The target was the quinol monooxygenase YgiN.

Target sequence: MILVTGSILARADCFDEVLRSCIEHVERSRQEPGCISHDVHVDCQNPMRLFFFEQWADEAALRTHFAVEGSKAFVKSLKGRIVETSGTKIYRTEEIAR

Starting antibody Fv, with VH and VL each numbered sequentially: VH: QVQLVESGGGLVKPGGSLRLSCAASGFTFSNAWMSWVRQAPGKGLEWVGRIITVRGIYTTDYAAPVKGRFTFSRDDSKNTLYLQMSSLKTEDTALYYCTTLLLSGKDDPYDRIYWGQGTLVTVSS VL: DIQMTQSPSSLSASVGDRVTITCRASQSIWFSLNWYQQKPGKAPKFLIYAADDLAGGVPSRFRGSGSGTDFTLTISSLQPEDFATYYCQQSYNGGRTFGQGTKVEIK

Here is the predicted structure of the unmutated complex.
Amino acid sequence: MILVTGSILARADCFDEVLRSCIEHVERSRQEPGCISHDVHVDCQNPMRLFFFEQWADEAALRTHFAVEGSKAFVKSLKGRIVETSGTKIYRTEEIAR
Amino acid sequence: QVQLVESGGGLVKPGGSLRLSCAASGFTFSNAWMSWVRQAPGKGLEWVGRIITVRGIYTTDYAAPVKGRFTFSRDDSKNTLYLQMSSLKTEDTALYYCTTLLLSGKDDPYDRIYWGQGTLVTVSS
Amino acid sequence: DIQMTQSPSSLSASVGDRVTITCRASQSIWFSLNWYQQKPGKAPKFLIYAADDLAGGVPSRFRGSGSGTDFTLTISSLQPEDFATYYCQQSYNGGRTFGQGTKVEIK
């Protein structure tokens, strides 16, 4: 399983637009083959920071996700509306049973 | 009118310490995100780090070559940003600029970055 | 850290020439690229942000383009005041690293 994290820091005057784009991206991504989960959260300690948590079946599914038109349109929608990102962090992971 | 004035540069031996100051005016300093950039003589620009604020809580980030040796702080009552340098090395020799990273303002909040004139730090035996 | 590589390191040009400077990131930085101009003995001047947006007061002969890993600064008709060193900077993450610079000299 592939775990992906990342965050974007929205400009305050664009926050609602950025949040809407994030939600649309997450909802579309959940329908993609190999998407186990894709969620976005507001950071309670910095409310302009939007945090993504994603689980993908394998690297091929994730690579396909980066290439789809919806993902490209999402990144394009952020232009002029964000201050920065954390970058994308990609981990090979396995859930440990309790 | 935004103005940044660095001071505190000088000659220091390797292993020494120095504190730089950046006096700010012409904007609401407590809301500003600030950074330090350095330039070795005859060389390019190198990002040193930043100090950002959200709801009065400051977060700092440092470039790898200076992490653990450099510390940022600020005094909002004096509109002043500080760079405390310790364990200085000859490769830290540079002109140190104070810069704005992000200002929030009525007229032009996101398309301006302001720079000070720099203060020279020379680390030499 | 995201490494930024500029090309060329220097170039010679005449007034009126079209000048092109490239900047390549070690990974995708989307559109998050700044350009700066620096003249000797002066602080850098903010030129372009978000790959192609001109900063306030910057002449329209300056144009930024690119996305992902490959970016270009173009000066359509070089003027005497444009002889300077140009730096790209990624604004994608908090590290905000600079390219090594491109010196534009009079021919």
């Amino acid at each position: 399983m592939i775990l992906v994290t990342g965050s974007i820091l929205a400009r305050a005057d664009c926050f609602d637009e950025v949040l809407r784009s994030c939600i649309e991206h997450v909802e579309r991504s959940r329908q993609e083959p190999g998407c186990i989960s894709h969620d976005v959260h507001v950071d309670c300690q910095n409310p302009m920071r939007l945090f993504f948590f994603e689980q993908w079946a394998d690297e091929a599914a994730l690579r396909t996700h980066f290439a789809v038109e919806g993902s490209k349109a999402f990144v394009k929608s952020l232009k002029g509306r964000i201050v920065e990102t954390s970058g994308t962090k990609i981990y090979r992971t396995e859930e440990i049973a309790r | 009118q935004v103005q940044l004035v660095e001071s505190g540069g000088g000659l220091v031996k390797p292993g020494g310490s120095l504190r730089l100051s950046c006096a700010a005016s012409g904007f609401t300093f407590s809301n500003a995100w600030m950074s330090w950039v350095r330039q070795a003589p005859g060389k390019g620009l190198e990002w040193v780090g930043r100090i950002i604020t959200v709801r009065g809580i400051y977060t700092t980030d440092y470039a790898a070559p200076v992490k653990g040796r450099f510390t940022f702080s600020r005094d909002d009552s004096k509109n002043t940003l500080y760079l405390q340098m310790s364990s200085l090395k000859t490769e830290d020799t540079a002109l140190y600029y104070c810069t704005t990273l992000l200002l929030s303002g009525k007229d032009d909040p996101y398309d301006r970055i302001y720079w000070g004139q720099g203060t020279l730090v020379t680390v030499s035996s | 850290d995201i490494q930024m590589t500029q090309s060329p390191s220097s170039l010679s040009a005449s007034v009126g020439d079209r000048v092109t400077i490239t900047c390549r990131a070690s990974q995708s930085i989307w559109f998050s690229l700044n350009w700066y101009q620096q003249k000797p003995g002066k602080a850098p001047k903010f030129l372009i942000y978000a790959a192609d947006d001109l900063a306030g007061g910057v002449p329209s002969r300056f144009r930024g383009s690119g996305s992902g890993t490959d970016f270009t600064l173009t000066i359509s008709s070089l003027q005497p005041e444009d002889f300077a060193t140009y730096y790209c900077q990624q604004s994608y993450n908090g590290g905000r690293t600079f390219g090594q610079g491109t010196k534009v000299e009079i021919k």

All structures and outcomes here were computed predictions and may not reflect real binding.

## Step 1: VH R50K

VH R50K replaced a CDR-H2 arginine that formed a salt bridge with target Glu84. Carrying it, the binder was predicted to bind far worse than the starting design, which remained the incumbent. The variant could not be placed reliably on the target. Since lysine preserved the charge, arginine's reach or broad guanidinium group probably mattered.

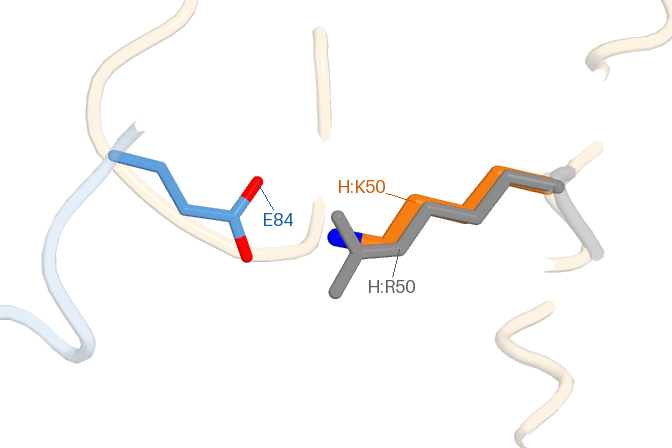
VH R50K, overlaid on the earlier pose near target Glu84, with the old side chain gray, the new one orange and target residues blue. Here and below, any dashes link polar atoms that lie close in one sampled model; the text counts only contacts that most of the models share.

## Step 2: VH R55A

VH R55A truncated a CDR-H2 arginine that hydrogen-bonded to the backbone of target Cys44 and lay against Pro47. The verdict was improved predicted binding, and the variant became the incumbent. Ala55 only grazed target Gln45, but VH Trp33 and Leu103 gained packing against target Val83. VH Ser104 gained a hydrogen bond to target Arg11, while VH Tyr110 lost its packing there. Removing the long side chain may have let neighboring loops settle more favorably.

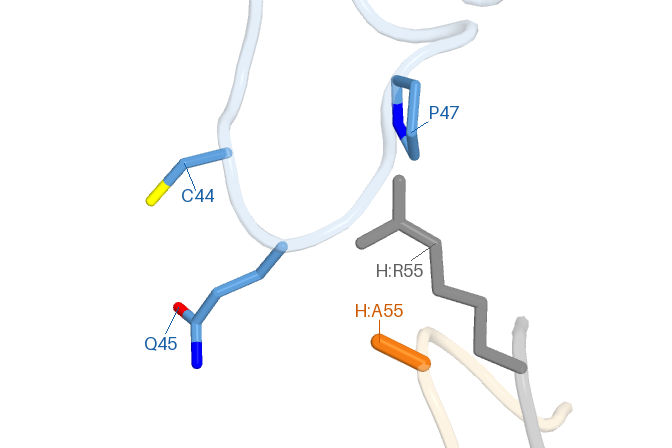
VH R55A beside target Cys44, Gln45 and Pro47.

## Step 3: VH V54H

VH V54H altered a CDR-H2 valine that rested on target Asn46. The mutation greatly weakened predicted affinity and was discarded. The pose shifted, leaving His54 scarcely touching Asn46. VH Leu103 lost target Val83, and VH Ser104 and Asp111 lost their bonds to target Arg11. The larger, polar ring probably fitted poorly, with effects reaching CDR-H3.

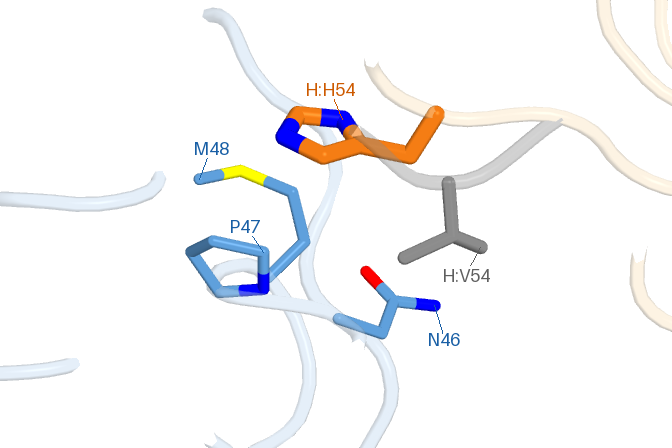
VH V54H near target Asn46, Pro47 and Met48, with the old binder overlaid on the new pose.

## Step 4: VH V54I and VL Y92G

VH V54I enlarged the valine against target Asn46, while VL Y92G removed a CDR-L3 side chain packed against target Thr85 and Gly87. Tyr92 also hydrogen-bonded to Thr85 through its backbone. With both mutations, modelled binding was impaired, and the incumbent stood. Ile54 still met Asn46, but Gly92 retained only the backbone-to-backbone bond, and VL Trp30 lost target Ile82. Lost aromatic packing was a plausible cause, although neither mutation was tested alone.

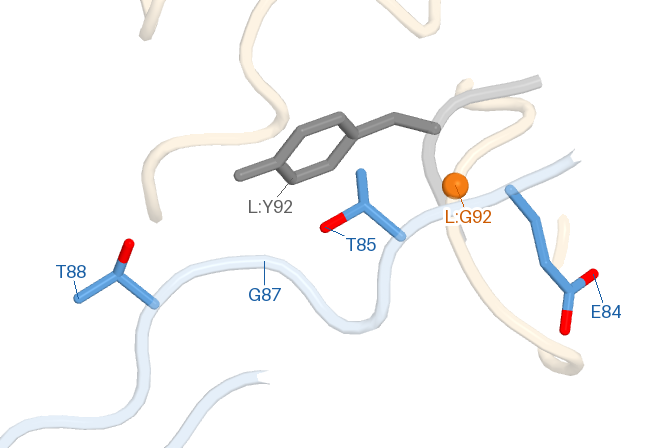
VL Y92G beside target Glu84, Thr85, Gly87 and Thr88.

## Step 5: VL N93S

VL N93S shortened a CDR-L3 asparagine that lightly brushed target Glu84 through Gly87. The computed verdict was reduced binding, so Asn93 stayed. Ser93 made similarly faint contact with target Glu84 through Ser86, and the contacts did not clearly explain the decline.

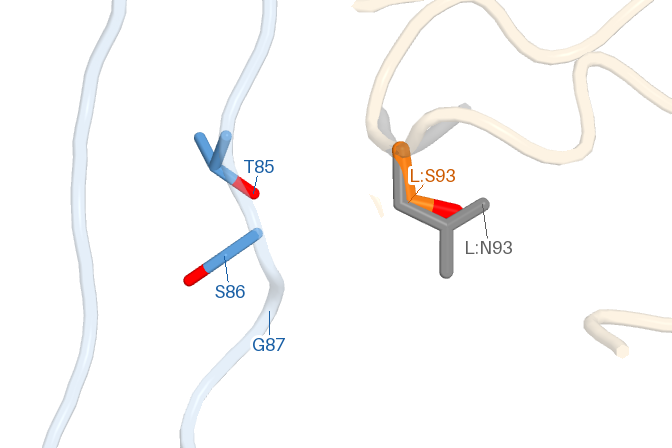
VL N93S alongside target Thr85, Ser86 and Gly87.

## Step 6: VL D53N

VL D53N neutralized a CDR-L2 aspartate that formed a salt bridge with target Lys79. It sharply lowered expected affinity and was not kept. Asn53 hardly reached the lysine. Because the two side chains are similar in size, the negative charge was probably what counted, even with VL Asp52 next door.

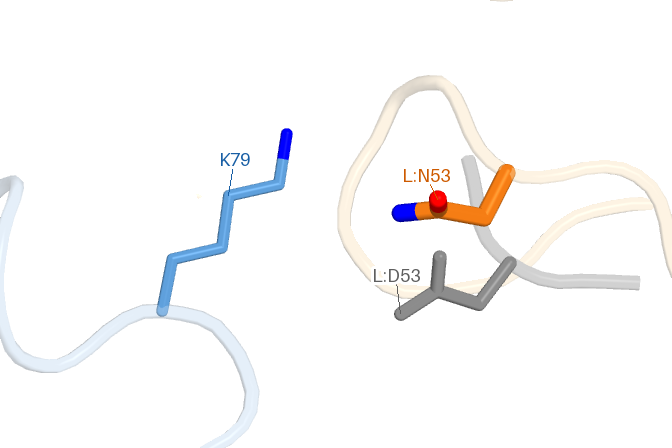
VL D53N and target Lys79.

## Step 7: VH R50K and VL Y49L

VH R50K, at the salt bridge to target Glu84, was combined with VL Y49L, at a framework position without consistent target contact. Carrying the pair, the binder fell far below the incumbent in predicted binding, and both were dropped. Lys50 did bridge to Glu84 here, and Leu49 remained without stable contact. However, VH Trp33, Leu103 and Ser104 lost their contacts with target Glu84, Val83 and Arg11, respectively. Together with step 1, this suggested that a salt bridge alone could not replace arginine, though Y49L may have contributed.

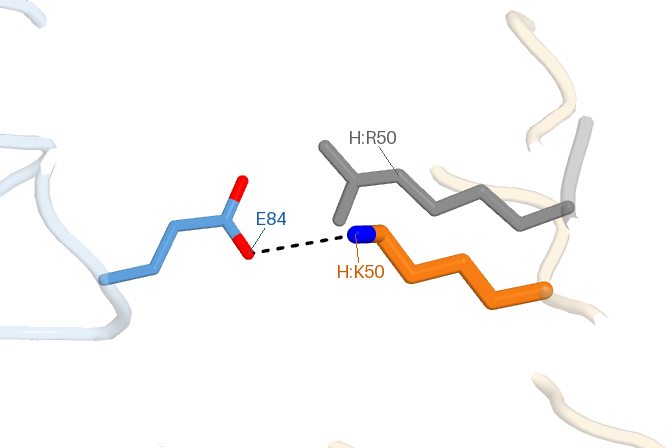
VH R50K and target Glu84.

## Step 8: VH L103Y and VL G94R

VH L103Y replaced the CDR-H3 leucine against target Val83, and VL G94R replaced a CDR-L3 glycine that skimmed target Glu84 and Thr85. The verdict was greatly reduced modelled binding, and neither was retained. Tyr103 found no lasting contact, and Arg94 formed no salt bridge with Glu84. VH Trp33 lost its packing on Glu84, while VH Ser104 and Asp111 lost their bonds to target Arg11. Added bulk at either position may have disturbed the fit.

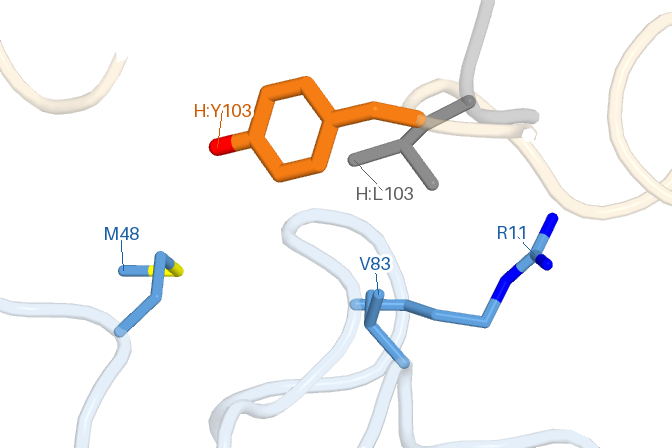
VH L103Y with target Arg11, Met48 and Val83.

## Step 9: VH G105P and VL F31L

VH G105P changed a CDR-H3 glycine that grazed target Asp13, and VL F31L changed a CDR-L1 phenylalanine packed against target Leu78, Lys79 and Ile82. Together they severely weakened predicted affinity and were rejected. No dependable pose emerged. Proline may have distorted its loop, or leucine may have covered the hydrophobic patch less fully than the ring.

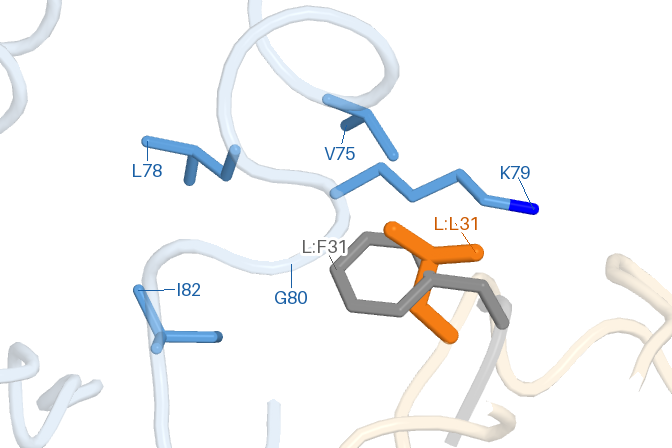
VL F31L with target Val75, Leu78, Lys79, Gly80 and Ile82.

## Step 10: VH R50L and VH S104N

VH R50L replaced the arginine paired with target Glu84, and VH S104N replaced the serine hydrogen-bonded to target Arg11. With these mutations, computed binding was heavily impaired, leaving the incumbent in place. The binder's position was again uncertain. Losing the charged partner of Glu84 was a likely cause, but the effect of Asn104 could not be separated.

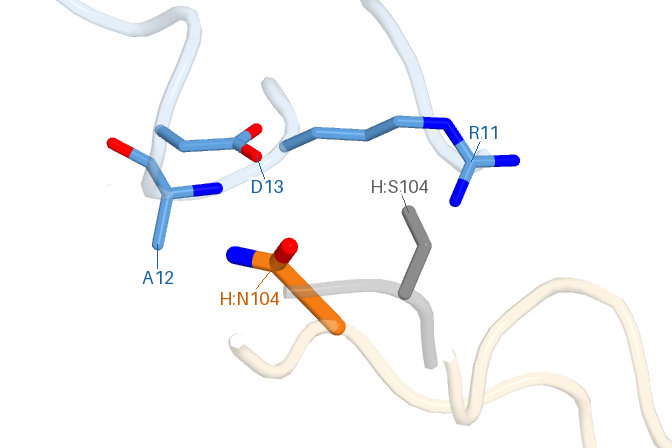
VH S104N, overlaid on the earlier pose near target Arg11, Ala12 and Asp13.

## Step 11: VH D111N

VH D111N neutralized a CDR-H3 aspartate that formed a salt bridge with target Arg11. The predicted verdict was reduced binding, and Asp111 was retained. Asn111 only brushed Arg11, and VH Ser104 lost its hydrogen bond there, although VL Arg96 gained one to the backbone of target Val83. The charge pair may have held Arg11 in position for its other contacts.

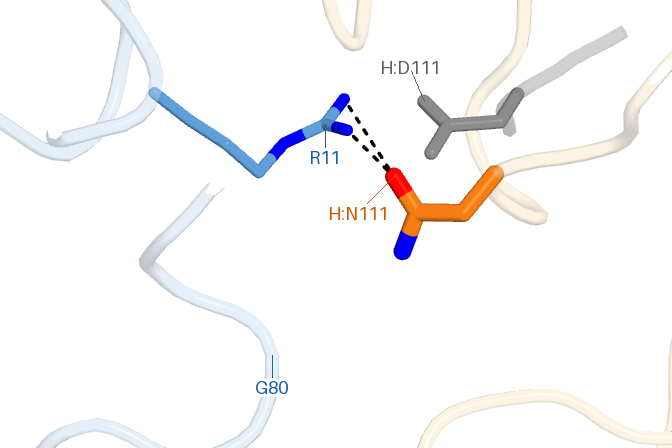
VH D111N near target Arg11 and Gly80.

## Step 12: VH S104R and VH I113V

VH S104R replaced the serine bonded to target Arg11, and VH I113V trimmed a CDR-H3 residue with no persistent target contact. The pair improved predicted affinity and joined R55A in the new incumbent. Arg104 lay against Arg11, formed a salt bridge with target Asp13 and hydrogen-bonded to the backbone of target Gly80. These contacts plausibly outweighed the repulsion between the arginines. Val113 also lacked persistent contact, but an indirect contribution could not be excluded.

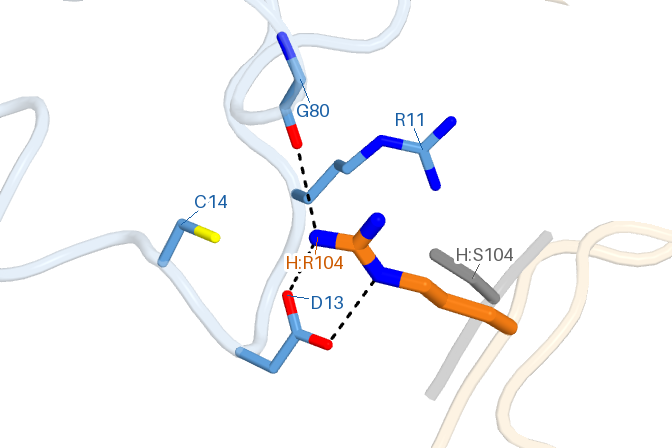
VH S104R among target Arg11, Asp13, Cys14 and Gly80.

## Step 13: VL G94Y

VL G94Y added a ring where glycine had skimmed target Glu84 and Thr85. Carrying it, the binder was essentially unchanged in modelled binding, and the incumbent stood. Tyr94 packed against target Glu84 and Ser86, and VL Tyr92 gained a hydrogen bond to target Thr88. Giving up glycine's backbone freedom may have offset these gains.

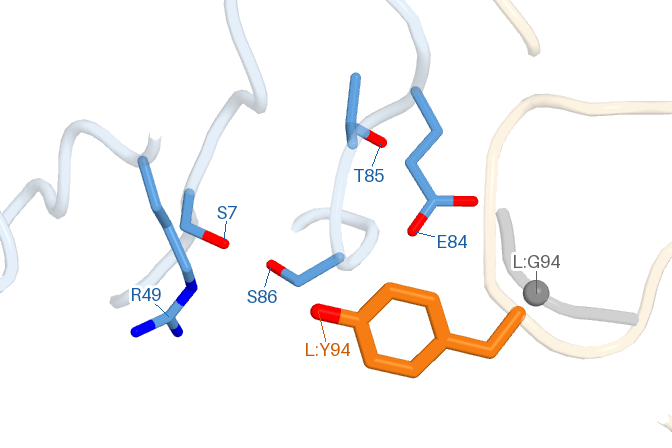
VL G94Y with target Ser7, Arg49, Glu84, Thr85 and Ser86.

## Step 14: VL N93D and VL G94Y

VL N93D and G94Y changed adjacent residues that lightly touched target Glu84 and Thr85, with Asn93 also brushing Ser86. The verdict was reduced predicted binding, and the pair was discarded. Asp93 made only marginal contacts, including target Lys89, while Tyr94 rested on Ser86. VL Tyr92 gained hydrogen bonds to target Gly87 and Thr88. However, VH Leu103 lost target Val83, and VH Arg104 lost its bonds to target Asp13 and Gly80. The VL gains apparently came at the expense of more valuable VH contacts.

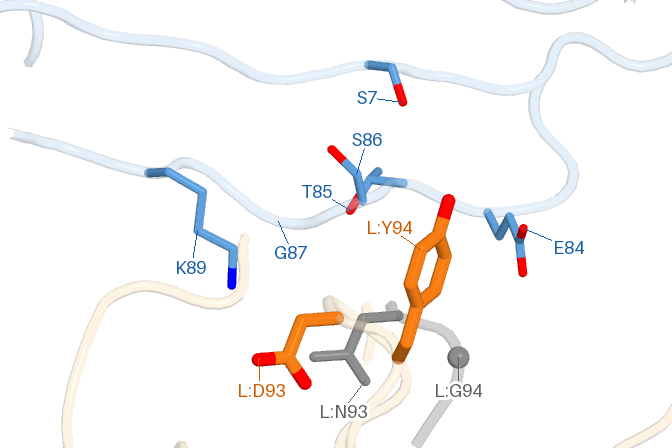
VL N93D and G94Y with target Ser7, Glu84 through Gly87, and Lys89.

## Step 15: VL N93D

VL N93D alone put a negative charge where asparagine had brushed target Glu84 through Ser86. It left expected affinity about the same and was not adopted. Asp93 only grazed target Glu84 and Thr85. Since each mutation was roughly neutral alone, the decline in step 14 appeared to arise from their combination.

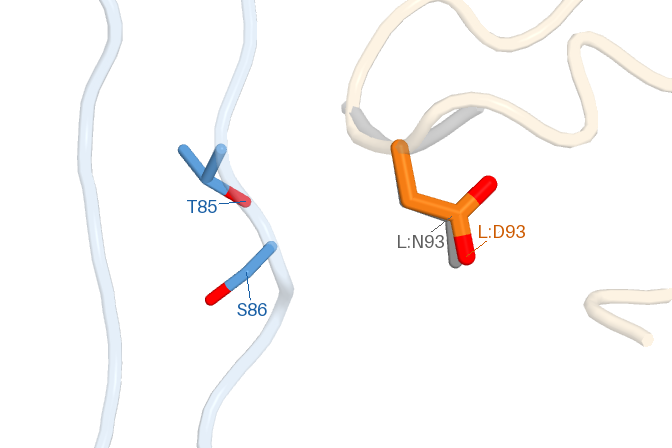
VL N93D beside target Thr85 and Ser86.

## Final design

The best design carried VH R55A, S104R and I113V. It had a confidently modelled interface and was predicted to bind far better than the start.

Final sequence: VH: QVQLVESGGGLVKPGGSLRLSCAASGFTFSNAWMSWVRQAPGKGLEWVGRIITVAGIYTTDYAAPVKGRFTFSRDDSKNTLYLQMSSLKTEDTALYYCTTLLLRGKDDPYDRVYWGQGTLVTVSS VL: DIQMTQSPSSLSASVGDRVTITCRASQSIWFSLNWYQQKPGKAPKFLIYAADDLAGGVPSRFRGSGSGTDFTLTISSLQPEDFATYYCQQSYNGGRTFGQGTKVEIK

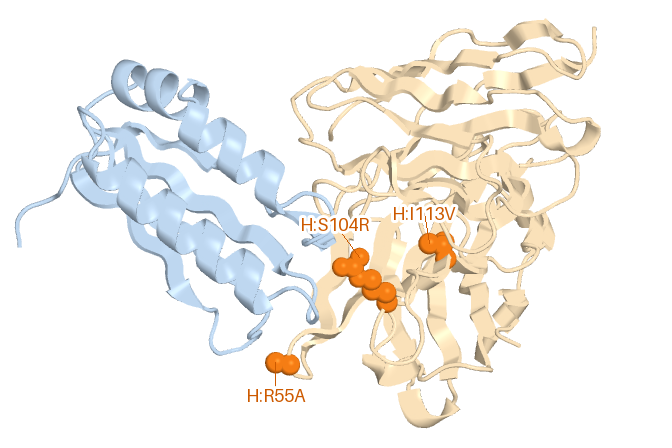
The final complex, with the target pale blue, the binder pale orange and side chains differing from the start as orange spheres.

## What the predictions favored

The predictions favored complementary charges at three target sites: VH Arg50 and VL Arg96 at Glu84, VL Asp52 and Asp53 at Lys79, and VH Asp111 at Arg11. Arginine at VH 104, introduced together with Val113, extended this network to target Asp13 and Gly80.

Aromatic VL Trp30 and Phe31 covered target Val75, Leu78 and Ile82, while VH Trp33 and Leu103 met target Val83. VL Tyr92 combined packing with backbone bonds at target Thr85. In CDR-H2, compact side chains were preferred, with valine at VH 54 and alanine at VH 55.

The clearest changes to avoid were lysine at VH 50, histidine at VH 54, and neutralizing VL Asp53 or VH Asp111. Mutations at VL 93 and 94 brought no predicted benefit, and extra contacts there were not worth losing those made by CDR-H3.